The target is a PadR N-terminal domain-containing transcription regulator from Eubacteriales, and the binder is a 126-residue nanobody.

Target sequence: MKKTKKYSPRHAPSFILLFLSRGSNYGGAILKMMEEEIPCFLGDSAMVYRTLQDLEEEGLVVSQWEMPDTGRPTKNYKMTEQGWQSLFDAEEDIRKRTDNHLFFLSQLEKVKKTKTDNSNS

Starting nanobody: QVQLVESGGGLVQAGGSLRLSCAVSGRTSNILEMGWFRQAPGKEREFVATIGVRGGKTLYADSVKGRFTISRDTAKNMVFLQMNSLKIEDTALYYCAVFEFDDDDDDDDDGPKAYWGQGTQVTVSS

This is the structural model for those sequences.
């Protein structure tokens, strides 16, 4: 058994709600969309399924069990009205954090340029 | 490796009650949900009830809502199904199931792995 690593990327619930805004879906499909579309996705299947459970407990999604012919039950998740509201409410915090990260990157570029210029002198 | 042992099945008259139990052992740290499914003769296995292990959220099939109650004993890793107001159409082989993610291998992206018990028979007579 590999070492257990638990990733909980910041805003994972909001990203899952974002992908569910496209329609109801299974956890595996949500994971694949996140892996393919988020530029630097650092989550895994455990994060997605645990977050979906937390969202359902909070009333932000609902689920329905489906019994496909292959015999493996799966859950289909759908956003509730509270889930839509939570998705929209996430904008303010995400914008604030984005602004802070852009400030950091801008300042780091100045630091790197200063260090390079000093090395050339 | 998860092992499941069901008990509590039997013969009961319509309108009666039964309580099913499922003991879950082995590696249980990755379990997301536990529950009960059933299969009547000549029919496909169908969902009955599940309970989430993180928050205890319960889900029920429409056919059993208000009559069946799922619960768990977290200290003993057990899950129970209290079945009240039993009907002849509840006659089936009842399977305990647990659903876990497999952290050994990220290519399990298709969803949680299911483990099944051997089933316990519930027979409801008129």
């Amino acid at each position: 058994m590999k070492k257990t690593k638990k990733y909980s990327p910041r805003h994972a619930p909001s990203f899952i709600l974002l992908f569910l805004s496209r329609g109801s879906n299974y956890g595996g499909a949500i994971l694949k969309m996140m892996e393919e579309e988020i530029p630097c996705f650092l989550g895994d299947s455990a994060m997605v399924y645990r977050t979906l459970q937390d969202l359902e407990e909070e009333g932000l999604v609902v689920s329905q069990w489906e019994m496909p012919d292959t015999g493996r039950p799966t859950k289909n998740y759908k956003m509730t009205e509270q889930g839509w509201q939570s998705l929209f409410d996430a904008e303010e915090d995400i914008r604030k954090r984005t602004d802070n990260h852009l400030f950091f990157l801008s300042q780091l570029e100045k630091v790197k340029k200063t260090k390079t210029d000093n090395s050339n002198s | 490796q998860v092992q499941l042992v069901e008990s509590g099945g039997g013969l009961v008259q319509a309108g009666g009650s039964l309580r099913l139990s499922c003991a879950v052992s082995g590696r249980t740290s990755n379990i997301l949900e536990m529950g009960w499914f059933r299969q009547a003769p000549g029919k496909e296995r169908e969902f009955v009830a599940t309970i989430g292990v993180r928050g205890g959220k319960t889900l029920y099939a429409d056919s059993v809502k208000g009559r069946f109650t799922i619960s768990r004993d977290t200290a003993k890793n057990m899950v129970f199904l209290q079945m009240n107001s039993l009907k002849i159409e509840d006659t089936a082989l009842y399977y305990c199931a647990v659903f876990e993610f497999d952290d050994d291998d990220d290519d399990d992206d298709d969803g949680p792995k299911a483990y099944w018990g051997q089933g316990t028979q519930v027979t409801v007579s008129s």

The target site spans a helical surface bearing Tyr49, Arg50, Gln53 and Glu56, strands bearing Trp65 and Lys75, and a loop containing Arg72 and Pro73. All structures and binding effects described here are predictions, not measurements. Numbering is sequential along each chain, with no antibody scheme. Every mutation is in the nanobody, and each candidate is built from, and compared with, the best design so far.

## Candidate 1

As a result of mutating leucine 59 to lysine, aspartate 109 to methionine and proline 112 to valine, much predicted affinity is lost. No reliable complex emerges. In CDR3, Pro112 originally rests against target Tyr49, and its ring may help shape the loop. In CDR2, the new lysine could be repelled by target Lys75.

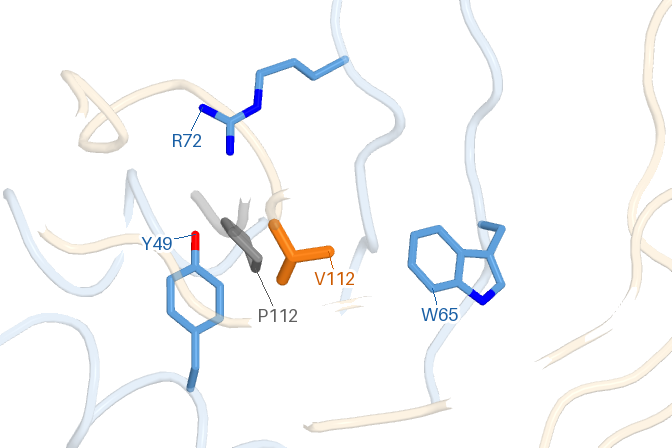
Proline 112 to valine near target Tyr49, Trp65 and Arg72, with the old side chain gray, the new one orange and target residues blue. In every panel, a dashed line is a polar contact in that particular model; the text follows the consensus of the predictions, so the two can differ.

## Candidate 2

With aspartate 104 changed to asparagine and aspartate 110 to serine, the nanobody is predicted to associate about as readily as before. Neither CDR3 aspartate has a steady partner. Ser110 adds a hydrogen bond to target Arg72, but this brings no clear benefit, and the starting design stays.

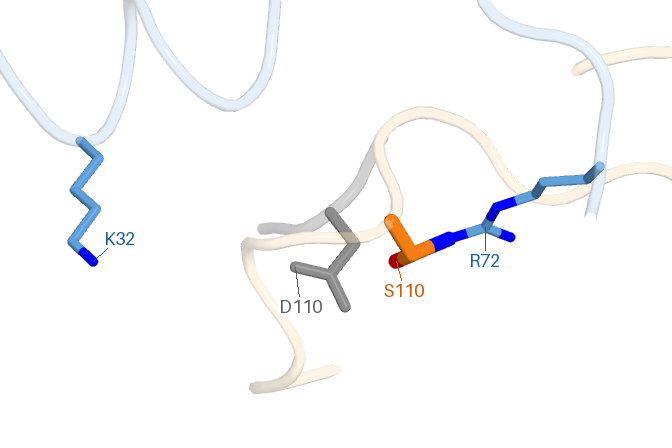
Aspartate 110 to serine, with target Lys32 and Arg72.

## Candidate 3

Given leucine 32 to isoleucine, glutamate 33 to asparagine and glycine 56 to valine, the nanobody is expected to bind far worse. Its placement becomes uncertain. In the original CDR1, Leu32 lies against target Tyr49 and Glu33 forms a salt bridge with target Lys75. Neutral asparagine cannot replace that charge pair, although either branched newcomer could also strain its loop.

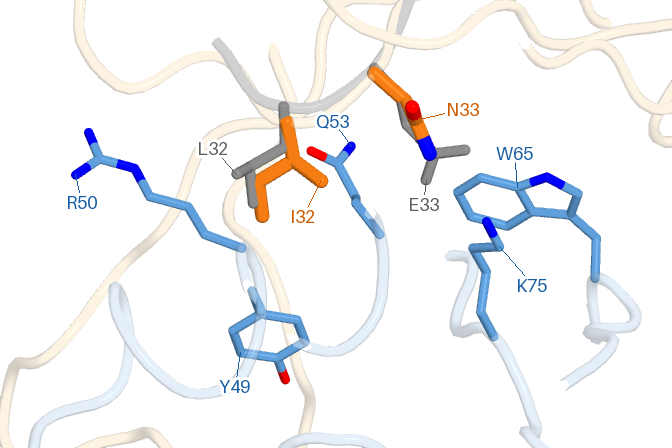
Leucine 32 to isoleucine and glutamate 33 to asparagine, overlaid on the earlier pose near target Tyr49, Gln53 and Lys75.

## Candidate 4

The predicted outcome of arginine 54 to glutamate and glycine 111 to phenylalanine is a large loss of binding. No convincing pose remains. The nanobody's Arg54, though close to target Arg50, pairs with target Asp54, so reversing its charge may turn attraction into repulsion. Gly111 hydrogen-bonds through its backbone to target Arg72, where a ring may be hard to accommodate.

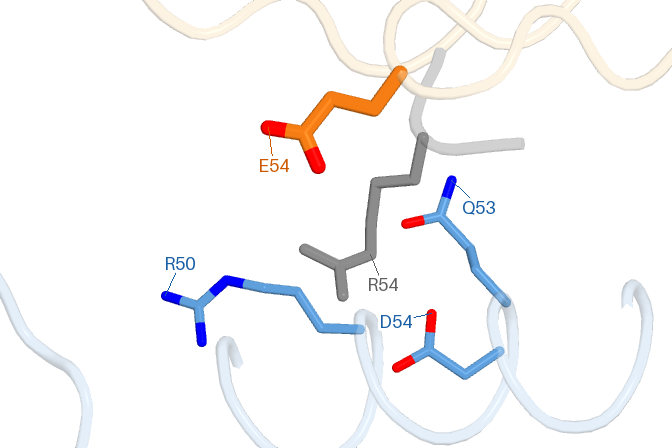
Arginine 54 to glutamate, with target Arg50, Gln53 and Asp54.

## Candidate 5

If you mutate asparagine 30 to threonine and glycine 55 to serine, predicted binding goes down. The complex is no longer confidently modelled. Asn30 only grazes target Arg50, and Gly55 only grazes target Glu57, so contacts do not explain the loss. Altered loop shape is one possibility.

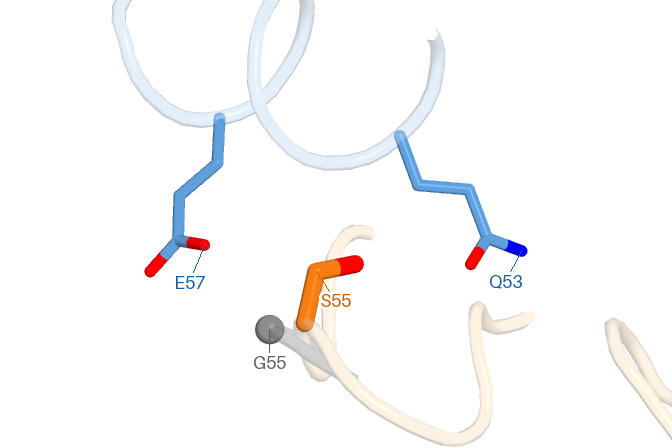
Glycine 55 to serine, with target Gln53 and Glu57.

## Candidate 6

Changing aspartate 109 to serine and alanine 114 to proline strengthens predicted binding. Ser109 sits lightly by target Gly28 and removes a negative charge from beside target Glu35. Pro114 leans on target Arg72, which the alanine did not steadily touch. The nanobody's Asp110 also meets that arginine, while Pro112 loses its backbone hydrogen bond to it. Reduced repulsion and new packing may both contribute, and this becomes the best design so far.

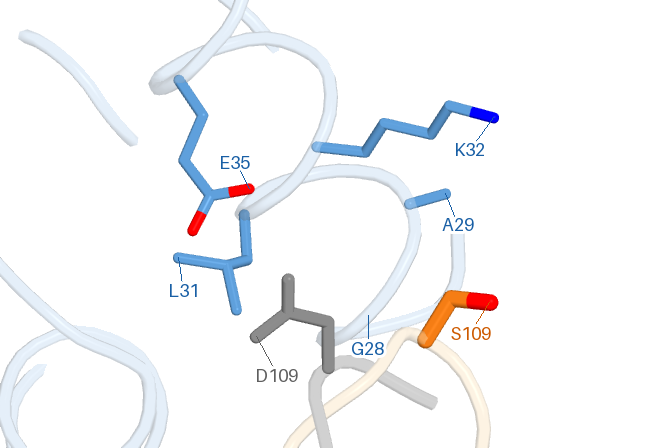
Aspartate 109 to serine, with target Gly28, Lys32 and Glu35.

## Candidate 7

As a result of glycine 52 to asparagine and aspartate 110 to alanine, predicted affinity is gained. Where Gly52 hardly reaches target Gln53, asparagine rests against it and hydrogen-bonds to target Glu56 and Lys75. An amide both donates and accepts hydrogen bonds, which suits these oppositely charged neighbors. Ala110 gives up the aspartate's contact with target Arg72. The mutations cannot be credited separately, and both are carried forward.

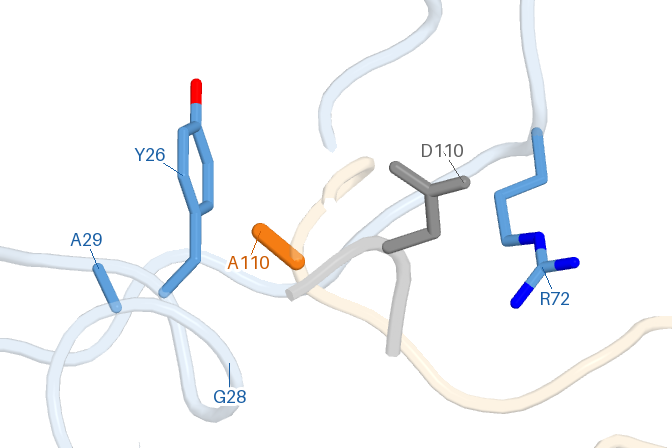
Aspartate 110 to alanine, with target Tyr26, Gly28 and Arg72.

## Candidate 8

The variant carrying asparagine 52 to leucine, lysine 57 to asparagine and proline 112 to leucine is predicted to associate less readily. Leu52 still touches target Gln53 but cannot make the amide's hydrogen bonds, and the shorter Asn57 scarcely reaches target Glu56. Leu112 keeps the contact with target Tyr49 and regains the backbone bond to Arg72. The CDR2 losses plausibly outweigh this, and Candidate 7 stays.

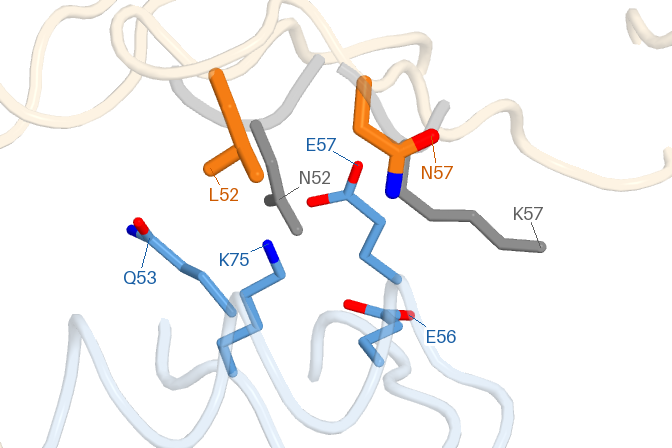
Asparagine 52 to leucine and lysine 57 to asparagine, with target Gln53, Glu56 and Lys75.

## Candidate 9

If given leucine 59 to asparagine and serine 109 to histidine, the nanobody is expected to bind worse. Unlike Ser109, histidine engages the target, meeting its Gly28, Leu31 and Lys32 and hydrogen-bonding to its Glu35. However, Asn59 loses the leucine's packing against target Ser63, and the nanobody's Leu32 loses packing against target Gln53. New contacts at the edge may not repay losses nearer the center.

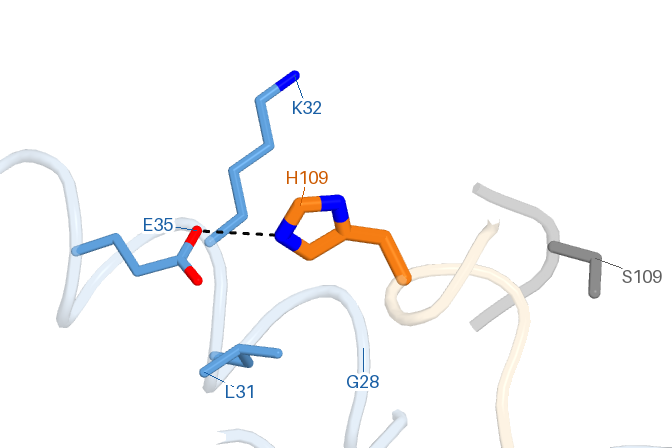
Serine 109 to histidine near target Gly28, Leu31, Lys32 and Glu35, with the old binder overlaid on the new pose.

## Candidate 10

The outcome of leucine 59 to phenylalanine, phenylalanine 101 to histidine and serine 109 to aspartate is no real change in predicted binding. Phe59 trades contact with target Ser63 for Glu56 and Lys75. In CDR3, His101 keeps target Ala46 and adds Ser45, while the restored Asp109 merely brushes target Tyr26. The nanobody's Asn52 loses its hydrogen bond to target Glu56. Gains and losses may cancel, and Candidate 7 again stays.

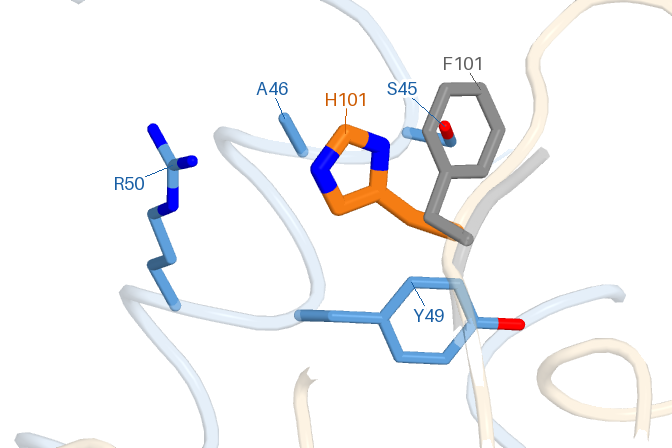
Phenylalanine 101 to histidine, with target Ser45, Ala46, Tyr49 and Arg50.

## Candidate 11

If you mutate lysine 57 to leucine, leucine 59 to phenylalanine and phenylalanine 101 to histidine, predicted binding goes up. Leu57 preserves the lysine's packing against target Glu56, suggesting that this contact needs bulk more than charge. Phe59 again lies against target Glu56 and Lys75. His101 touches target Ser45 and Ala46 and now hydrogen-bonds to Arg50, which phenylalanine cannot do. The nanobody's Asn52 exchanges its bond to target Glu56 for one to Gln53.

This candidate differs from the previous one only in having Leu57 and Ser109, so either or both may account for its advantage. It becomes the best design so far.

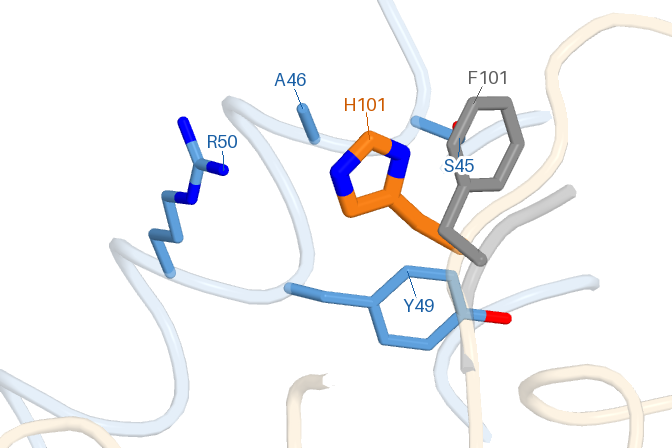
Phenylalanine 101 to histidine, alongside target Ser45, Ala46, Tyr49 and Arg50.

## Candidate 12

Mutating glutamate 33 to tyrosine, alanine 110 to tyrosine and glycine 111 to proline greatly weakens predicted binding. No dependable pose is found. Tyr33 removes the charge that pairs with target Lys75, Tyr110 adds bulk near target Tyr26 and Tyr49, and Pro111 restricts a backbone that hydrogen-bonds to target Arg72. Any of these could be responsible.

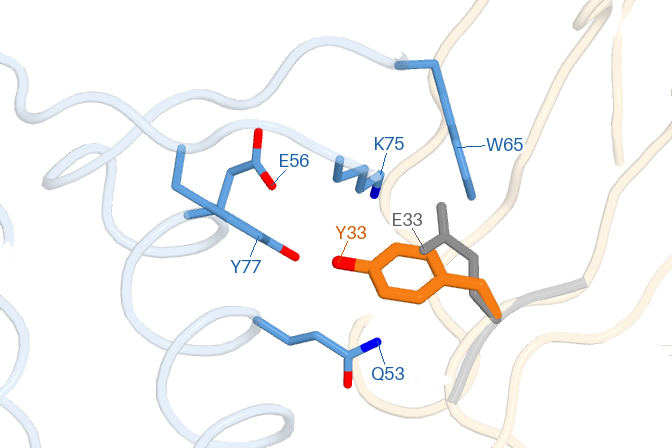
Glutamate 33 to tyrosine, overlaid on the earlier pose near target Trp65, Lys75 and Tyr77.

## Candidate 13

As a result of threonine 50 to arginine and histidine 101 to isoleucine, predicted affinity falls sharply. The nanobody's new arginine bonds with target Glu56 and Ser63, but approaches the positive Lys75 and abandons the threonine's packing and hydrogen bond with Trp65. Ile101 touches target Arg50 without hydrogen-bonding to it. Framework residues Phe37 and Phe47 lose target Pro73 and Trp65, respectively, suggesting that the long arginine unsettles the aromatic core.

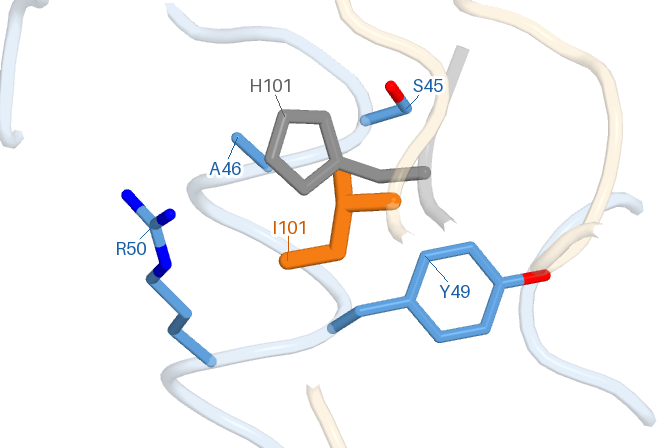
Histidine 101 to isoleucine, with target Ser45, Ala46, Tyr49 and Arg50.

## Candidate 14

With phenylalanine 99 changed to threonine and aspartate 105 to tyrosine, the nanobody is predicted to associate far less readily. Its position cannot be assigned with confidence. Both CDR3 residues have partners in the best design so far: Phe99 covers target Trp65 and Pro73, and Asp105 forms a salt bridge with target Arg72. Threonine is probably too small for the first role, and tyrosine lacks the charge for the second.

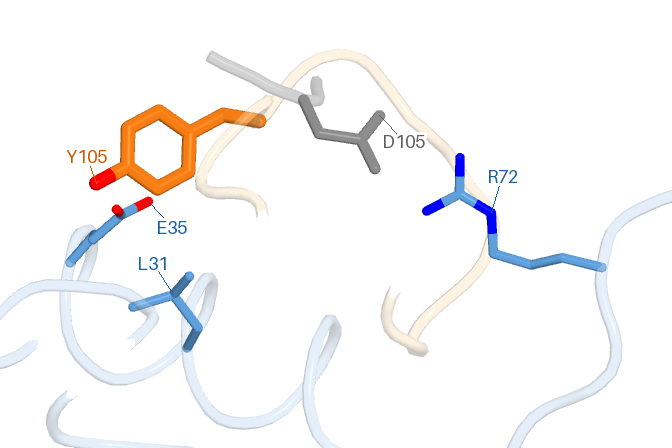
Aspartate 105 to tyrosine, overlaid on the earlier pose near target Leu31, Glu35 and Arg72.

## Candidate 15

Given phenylalanine 59 to arginine and glycine 111 to tyrosine, the nanobody is expected to bind much worse. Arg59 replaces the ring's packing with a salt bridge to target Glu56. Tyr111 keeps the backbone bond to target Arg72 and reaches Tyr49, Trp65, Thr74 and Lys75. Yet the nanobody's Glu33, Phe37 and Phe47 lose packing against target Lys75, Pro73 and Met67, respectively. The tyrosine may wedge the surfaces apart, though the arginine could share the cost.

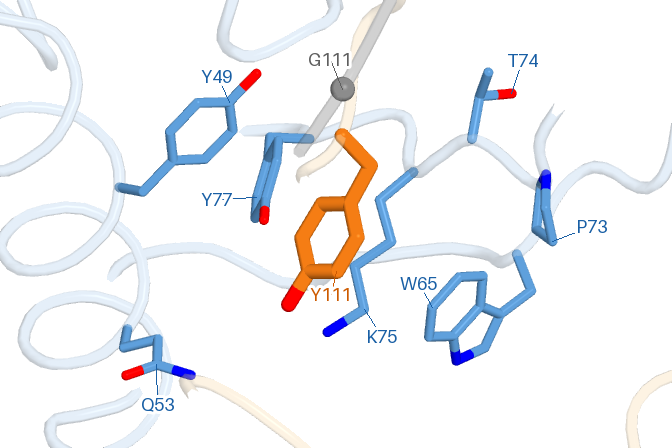
Glycine 111 to tyrosine, with target Tyr49, Trp65, Thr74 and Lys75.

## Candidate 16

The outcome of leucine 32 to phenylalanine, threonine 50 to proline and proline 112 to valine is a large predicted loss of binding. No reliable arrangement emerges. Both Leu32 and Pro112, which rest on target Tyr49, are replaced. Pro50 also removes the hydroxyl suited to bonding with target Trp65 and may distort the nanobody's strand.

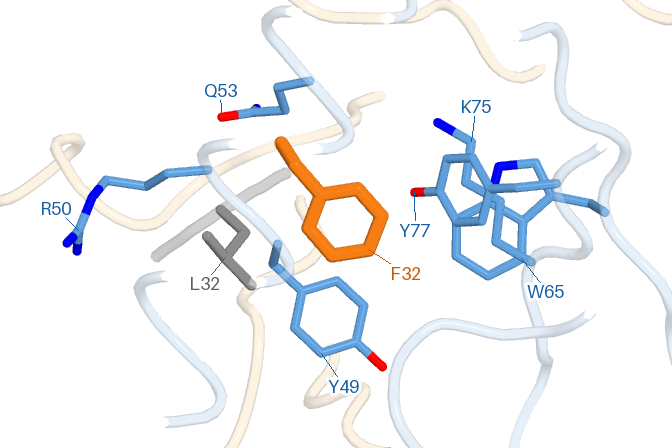
Leucine 32 to phenylalanine, with target Tyr49, Gln53 and Trp65.

## The resulting design

Candidate 11 is the best overall, with a confidently modelled interface and far better predicted binding than the start. It carries Asn52, Leu57, Phe59, His101, Ser109, Ala110 and Pro114.

Final nanobody: QVQLVESGGGLVQAGGSLRLSCAVSGRTSNILEMGWFRQAPGKEREFVATINVRGGLTFYADSVKGRFTISRDTAKNMVFLQMNSLKIEDTALYYCAVFEHDDDDDDDSAGPKPYWGQGTQVTVSS

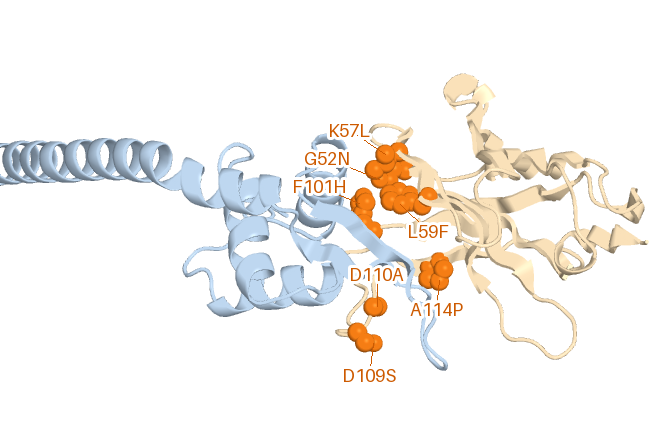
The final complex, with the target pale blue, the nanobody pale orange and side chains differing from the start shown as orange spheres.

## What the target favors

Because mutations come in groups, individual preferences are inferences. The predictions favor an aromatic core, with nanobody Phe37, Phe47, Phe99 and Trp116 covering the target patch formed by Trp65, Met67 and Pro73. Compact, polar Thr50 also meets target Trp65, while Leu32 and Pro112 supply nonpolar contact with target Tyr49.

Around this core, the predictions favor acidic nanobody residues at 33 and 105, facing target Lys75 and Arg72, and arginine at 54, facing target Asp54. They favor an amide at 52 and histidine at 101 for hydrogen bonding, hydrophobic side chains at 57 and 59 beside target Glu56, small neutral residues at 109 and 110, and proline at 114 against target Arg72.

Variants that replace the nanobody's Gly111, put a positive charge at its position 50 or 59, or remove its established salt bridges all fare poorly in prediction. Extra contacts appear worthwhile only when the core packing is preserved.